# Side-chain swaps in a minibinder against a fungal osmotin thaumatin-like protein

The starting design was an 83-residue, four-helix minibinder modelled against an osmotin thaumatin-like protein from Basidiomycota.

Target: MSSALSVAMGYTLHFKNNCPFTVWPAVGKAPNGQPDPSVAYGTTLGSGQESWFNVDDGQIGIRSWGRTGCDGNGANCATGACNGGLVCNDGGITSGVLLGEYGYQSYGNVISWDLSRVDASINIDTSINNGGNVKTCRQSNCPSDQAFDQPNDYQAITTSPVGSTFDITFCP

Starting design: DLKKLLEDILESFEKLVDGGSPKFSEKAQKRFKKLMKEAIKYAEEGKDKEAEKLLIQAEHHLDMDDGFDEKSAKEIFKAYKKQ

Computed backbone of the complex, before any changes:
């Protein structure tokens, strides 16, 4: 195997829209002072539809979220809008909505991940599941072991193997 | 050996925040130092699994901080690539 071009394991974000309304999933990188369009993703998911996005090996600072109330071009969303329109290609990660957060950890060769509602509203009930390791955050009930409510909530973070698929369900 | 790794990581972080290094938010710096010191304490007590969990959390939070430069984040944790 060629280790020089290790395109091996990253992880996959699998979006499923169980809401009775359209959701526009988005993926972007946390701002580290610069956007990273190589990670940008956005699409339109009608009720019951699914999509997949692969994150390359070694990426850190990855956020996923759902948008609501976007226009026909995927822009001007009521919640969660990107600066780049449908595809969040300029790194315009919105604050103020429920986020999935993911990052490669070279110690242990794992993906650390969470849901986060710090300084945010829960715009769409969301769960993230990898192999029965589940975090669920609902507008009606979102305890601190399911999503970050404060910066030092250590129980909200968990890990999964490199190569995992994360099943992200809107309206679980 | 885990204690030494943790100490090297914390030392690398402290060198980077000293004078002219890429900006880190004050909140992120305080949190990282706290988590790493706690991890070192667990490693001293032979509680390696607890120390490893705190190391992972420290890196995760640092990577998610808006004031954190990605290249510097990767540099801080470069030391354990040989582990």
């Amino acid at each position: 195997m060629s280790s020089a071009l290790s395109v091996a394991m990253g992880y996959t974000l699998h979006f499923k829209n169980n809401c009775p309304f359209t959701v526009w999933p988005a993926v972007g990188k946390a701002p580290n002072g610069q956007p990273d369009p190589s990670v940008a993703y956005g699409t339109t998911l009608g009720s019951g539809q699914e999509s997949w996005f692969n994150v390359d090996d070694g990426q850190i600072g990855i956020r996923s979220w759902g948008r609501t109330g976007c226009d026909g071009n995927g822009a001007n969303c009521a919640t969660g809008a990107c600066n780049g329109g449908l595809v969040c290609n300029d790194g315009g990660i919105t604050s103020g909505v429920l986020l999935g957060e993911y990052g490669y950890q070279s110690y242990g060769n794992v993906i650390s991940w969470d849901l986060s509602r710090v300084d945010a509203s829960i715009n769409i009930d969301t769960s993230i599941n990898n192999g029965g390791n589940v975090k669920t955050c609902r507008q009606s009930n979102c305890p601190s072991d399911q999503a970050f409510d404060q910066p030092n909530d250590y129980q909200a973070i968990t890990t999964s193997p490199v190569g995992s698929t994360f099943d992200i369900t809107f309206c679980p | 050996d885990l204690k030494k790794l943790l100490e090297d990581i914390l030392e690398s972080f402290e060198k980077l925040v000293d004078g002219g290094s890429p900006k880190f938010s004050e909140k992120a710096q305080k949190r990282f130092k706290k988590l790493m010191k706690e991890a070192i304490k667990y490693a001293e007590e032979g509680k390696d699994k607890e120390a490893e969990k705190l190391l992972i959390q420290a890196e995760h939070h640092l990577d998610m901080d808006d004031g954190f430069d990605e290249k510097s984040a990767k540099e801080i944790f470069k030391a354990y690539k040989k582990q």

All structures and binding effects were computed and would need experiments to confirm them. Below, residues belong to the binder unless marked as the target's.

Helix 3 formed most of the interface. There, H60 hydrogen-bonded to target S112 and D114, H61 lay against target F148 and I157, and M64 rested on target G61, E101 and Y102. On one flank, L2, L5, E52, L55 and Y80 gathered around target Y107. Elsewhere, D66 and E70 formed salt bridges with target R63 and K29, respectively. Each mutant was compared with the template, meaning the best design up to that point.

(1) With L5I/R31G/H60Y/D63N on the binder, predicted affinity fell sharply. The mutant could not be placed reliably on the target, so its contacts were unknown. The swaps removed the histidine that had bonded to target S112 and D114 and put a helix-weakening glycine where R31 had held target P151, but no single cause could be identified.

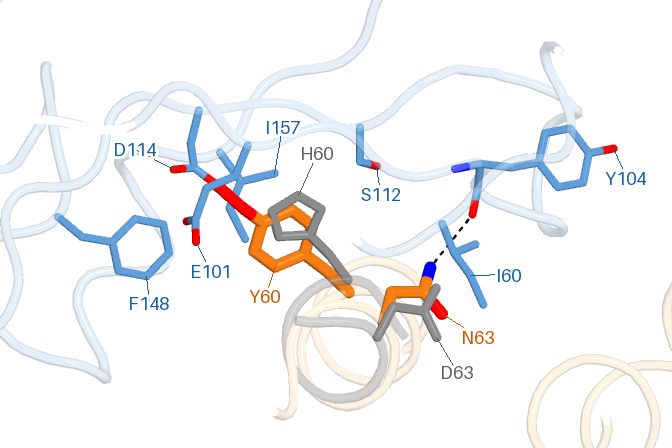
H60Y/D63N near target I60, S112 and D114, with old side chains in gray, new ones in orange and target residues in blue. Dashes in these pictures mark polar contacts in a single prediction; the text counts only contacts that most of the models share.

(2) Given M64I/K74Q, the model expected diminished binding. Isoleucine kept only the contact with target E101, losing target G61 and Y102 and a backbone hydrogen bond to target R63. Its shorter, β-branched side chain may have fitted this site poorly. In helix 4, K74 had only grazed target G58, and Q74 found no lasting partner.

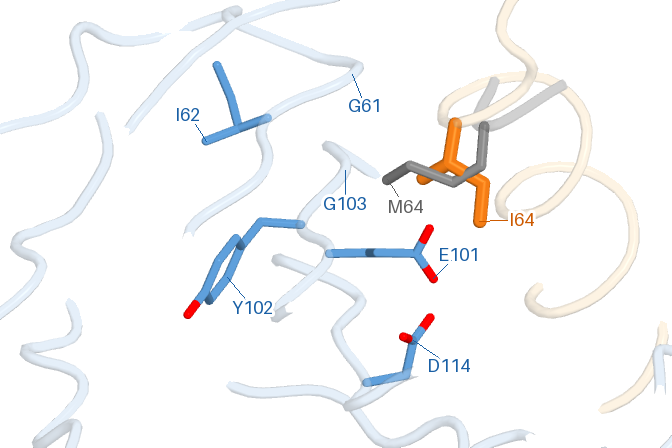
M64I beside target G61, E101 and Y102.

(3) The predicted affinity conferred by D63Y/D66N trailed that of the template. Y63 stayed on target I60 and added hydrogen bonds to the backbone of target N32 and Y104. In the loop after helix 3, however, neutral N66 gave up the salt bridge to target R63, a loss that may have outweighed those gains.

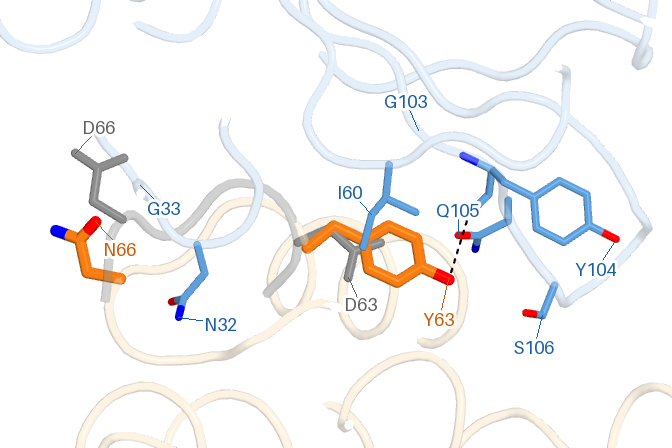
D63Y/D66N with target N32, I60 and Y104.

(4) The computed verdict on L2Y/Y80W was strongly destabilizing for binding. W80, in helix 4, still lay against target S106 and Y107, but Y2, in helix 1, no longer met that tyrosine, and E52 lost its hydrogen bond to it. The larger rings may have disturbed the cluster around target Y107.

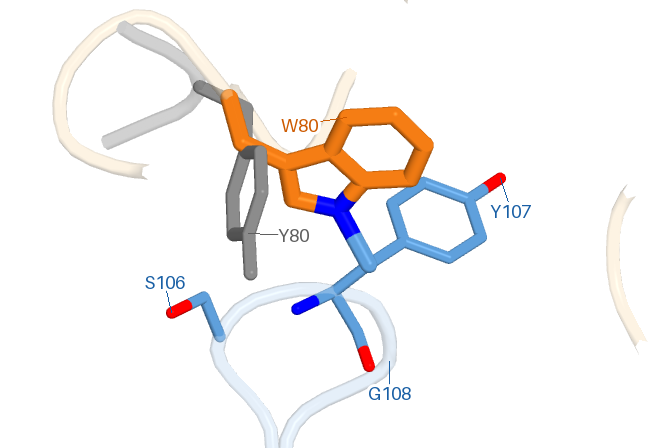
Y80W next to target S106 and Y107.

(5) Scoring Q57A/H61R/K78D/Y80T suggested better binding, and this mutant became the template. R61 lay along target F148 and Y154 and formed a salt bridge with target E101, plausibly because arginine can span an aromatic surface to reach an acid. T80 gained a hydrogen bond to target S106. A57 kept target Y154 but lost target I157, while position 78 had no stable contact before or after. The swaps' separate contributions were unresolved.

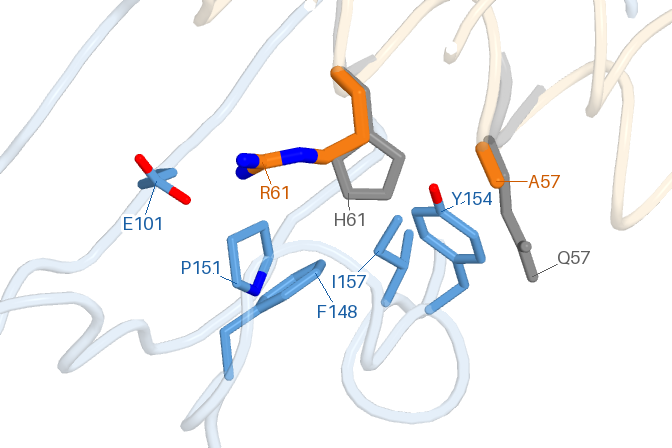
Q57A/H61R among target E101, F148, Y154 and I157.

(6) By the model's reckoning, A57V/T80H was about as good a binder as the template, which was retained. V57 regained target I157, whereas H80 lost threonine's contacts with target S106 and Y107. The two changes may have cancelled, or neither may have mattered much.

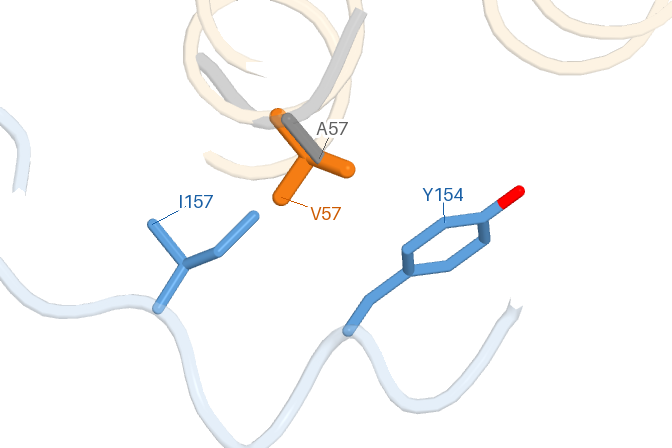
A57V beside target Y154 and I157.

(7) With A57E/R61H/D63M/M64N, predicted affinity dropped far below the template's. H61 kept the aromatic contacts but not the salt bridge to target E101. N64 exchanged methionine's packing for a hydrogen bond to the backbone of target G61. E57 and M63 stayed on target Y154 and I60, respectively. The losses at 61 and 64 probably outweighed new hydrogen bonds from E59 to target Q105 and S106.

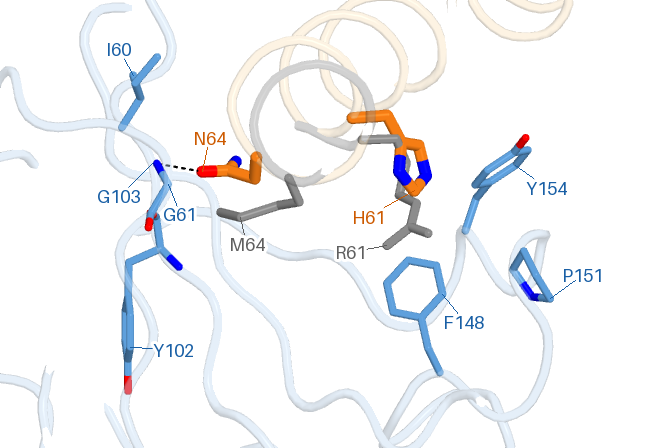
R61H/M64N with target G61, Y102, F148 and Y154.

(8) Given F68K/F77Q, the model expected improved binding, and both swaps were carried forward. In helix 4, F77 had only brushed target S106, whereas Q77 hydrogen-bonded to that residue and to the backbone of target Y104. An amide, able to donate and accept hydrogen bonds, seemed well suited to this backbone. In the loop, K68 touched target A30 and I60 more lightly than F68 had. Neither swap was tested alone.

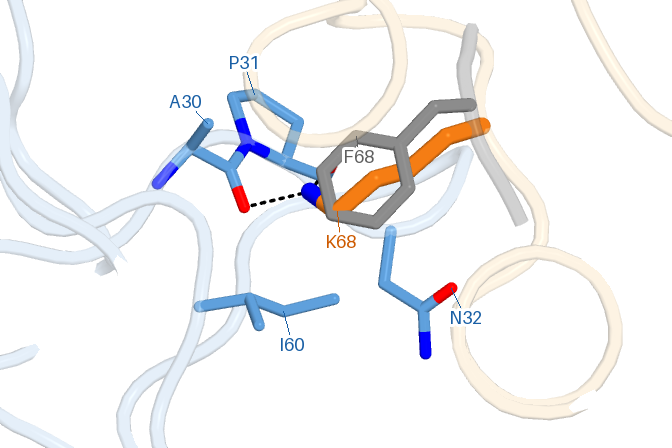
F68K near target A30, P31, N32 and I60.

(9) The predicted affinity conferred by D63A/M64L exceeded that of the template, which this mutant replaced. A63 stayed on target I60 but gave up a hydrogen bond to target Q105, and L64 settled against target G61, R63 and E101. R61 left the backbone of target P151, re-formed its salt bridge with target E101 and added one with target D114, despite the nearby positive charge of target R63. The swaps may have helped partly by repositioning R61.

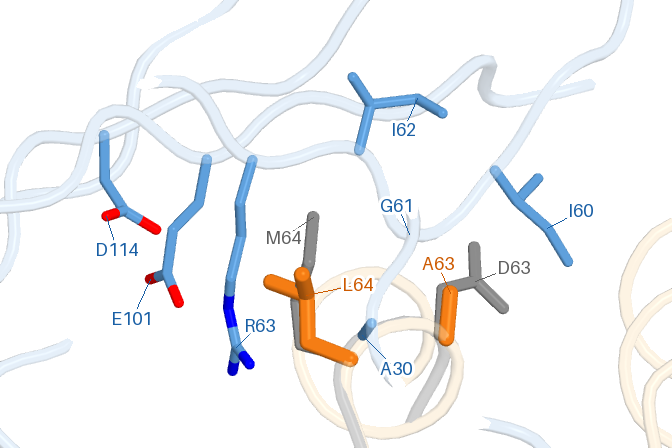
D63A/M64L among target I60, G61, R63 and E101.

(10) H60Y/R61Q was computed to be strongly destabilizing for binding. Y60 made hydrogen bonds to target E101 and D114, but neutral Q61 lost the salt bridges to those acids. The binder also shifted, and D66 parted from target R63. Both the missing charge and the bulkier ring could have contributed.

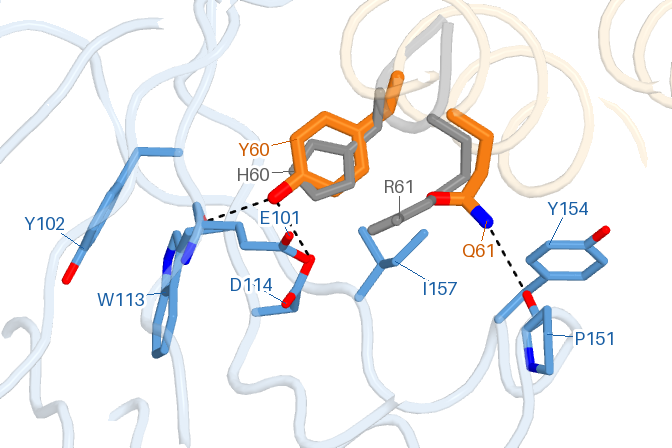
H60Y/R61Q with target E101, W113, D114 and Y154.

(11) Scoring L35E/A57H suggested poorer binding. E35, in helix 2, still met target Y154, but put a charge where leucine had offered a nonpolar surface. H57 reached target F148 and the backbone of target P151, while R61 lost target F148 and its salt bridge to target D114. Histidine may thus have crowded the arginine one helical turn away.

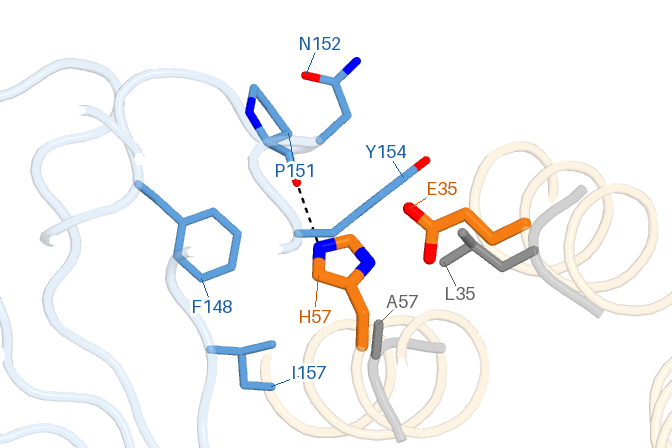
L35E/A57H near target F148, P151 and Y154.

(12) By the model's reckoning, K23N/E26K/D66G/Q77M was a weaker binder than the template. Positions 23 and 26 made no lasting target contact in either form. G66 lost target P31 and R63, although D65 took over the salt bridge. M77 reached target I60, but its side chain could not reproduce glutamine's hydrogen bonds to the backbone of target Y104 and S106. That loss or a looser loop could explain the decline.

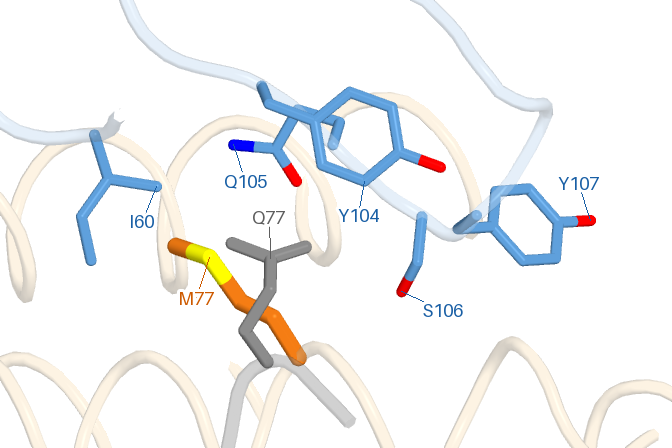
Q77M beside target I60, Y104 and S106.

(13) With H60L/K68Y, predicted affinity decreased steeply. L60 still touched target S112 and I157, but lost the hydrogen bonds to target S112 and D114 and the packing against target Y102 and W113. Y68 traded a hydrogen bond to the backbone of target A30 for contact with target N32. Removing histidine from its partly polar site was the likelier cause, though this was not isolated.

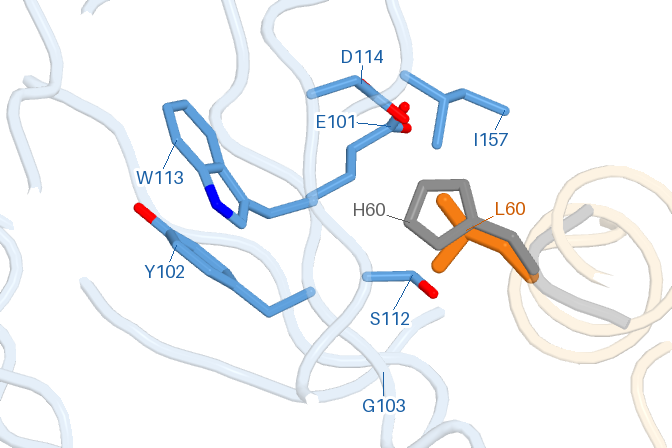
H60L among target Y102, S112, W113, D114 and I157.

(14) Given A63P/D66E, the model expected diminished binding. E66 kept the negative charge yet lost target P31 and R63, suggesting that side-chain length mattered too. P63 rested on target I60 and G61, but proline could have distorted the end of helix 3 and displaced the loop. Q77 also lost a hydrogen bond to the backbone of target S106.

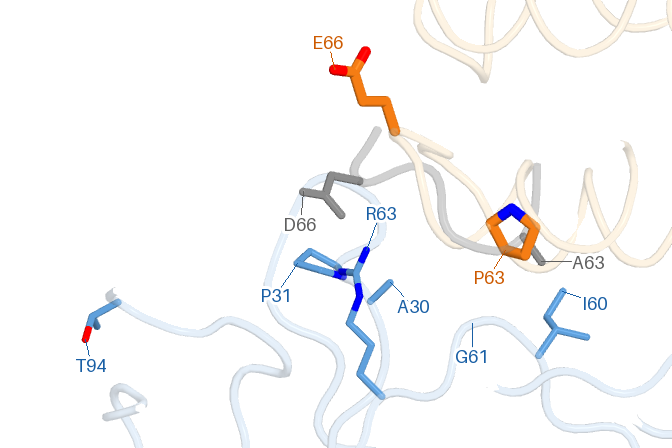
A63P/D66E with target P31, I60, G61 and R63.

(15) The predicted affinity conferred by R61N/E70N trailed the template's by a wide margin. N61 only skimmed target F148, Y154 and I157 and lost the salt bridges to target E101 and D114. In helix 4, N70 lost both the salt bridge to target K29 and a hydrogen bond to target N32. Short, neutral asparagine apparently lacked the reach and charge to maintain these pairings.

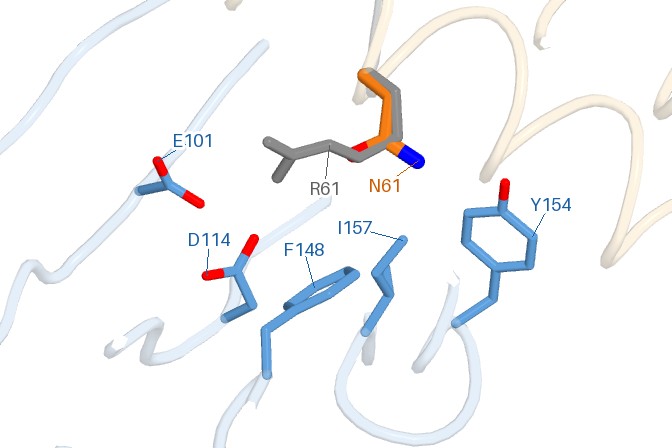
R61N near target E101, D114, F148 and Y154.

The best design overall was mutant 9, which carried Q57A/H61R/D63A/M64L/F68K/F77Q/K78D/Y80T and was predicted to bind far better than the starting design, with a confidently modelled interface.

Final design: DLKKLLEDILESFEKLVDGGSPKFSEKAQKRFKKLMKEAIKYAEEGKDKEAEKLLIAAEHRLALDDGKDEKSAKEIQDATKKQ

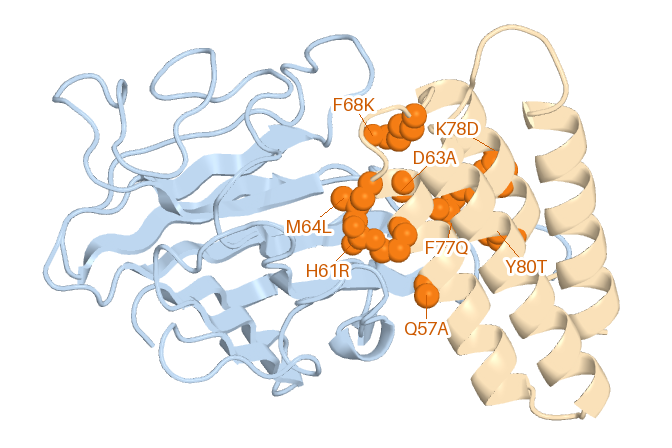
The final complex, with the target in pale blue, the binder in pale orange and side chains that differ from the start as orange spheres.

Because every mutant combined swaps, the target's preferences at single positions remained inferences. The predictions favored an interface centred on helix 3, with histidine at 60 bonding to target S112 and D114, and arginine at 61 crossing target F148 and Y154 to reach target E101 and D114. Around this pair, they favored a small side chain such as alanine or valine at 57, alanine at 63 and nonpolar leucine at 64. On the flanks, they favored aspartate at 66 and glutamate at 70 opposite target R63 and K29, glutamine at 77 for the backbone of target Y104 and S106, and an intact cluster of L2, L5, E52 and L55 around target Y107.

The predictions disfavored designs with tyrosine or leucine at 60, shorter neutral residues at 61, isoleucine or asparagine at 64, histidine at 57, proline at 63, replacements at 66 or 70, or larger rings at 2 and 80. New contacts elsewhere did not rescue mutants that had given up the hydrogen bonds of H60 or the salt bridges of R61.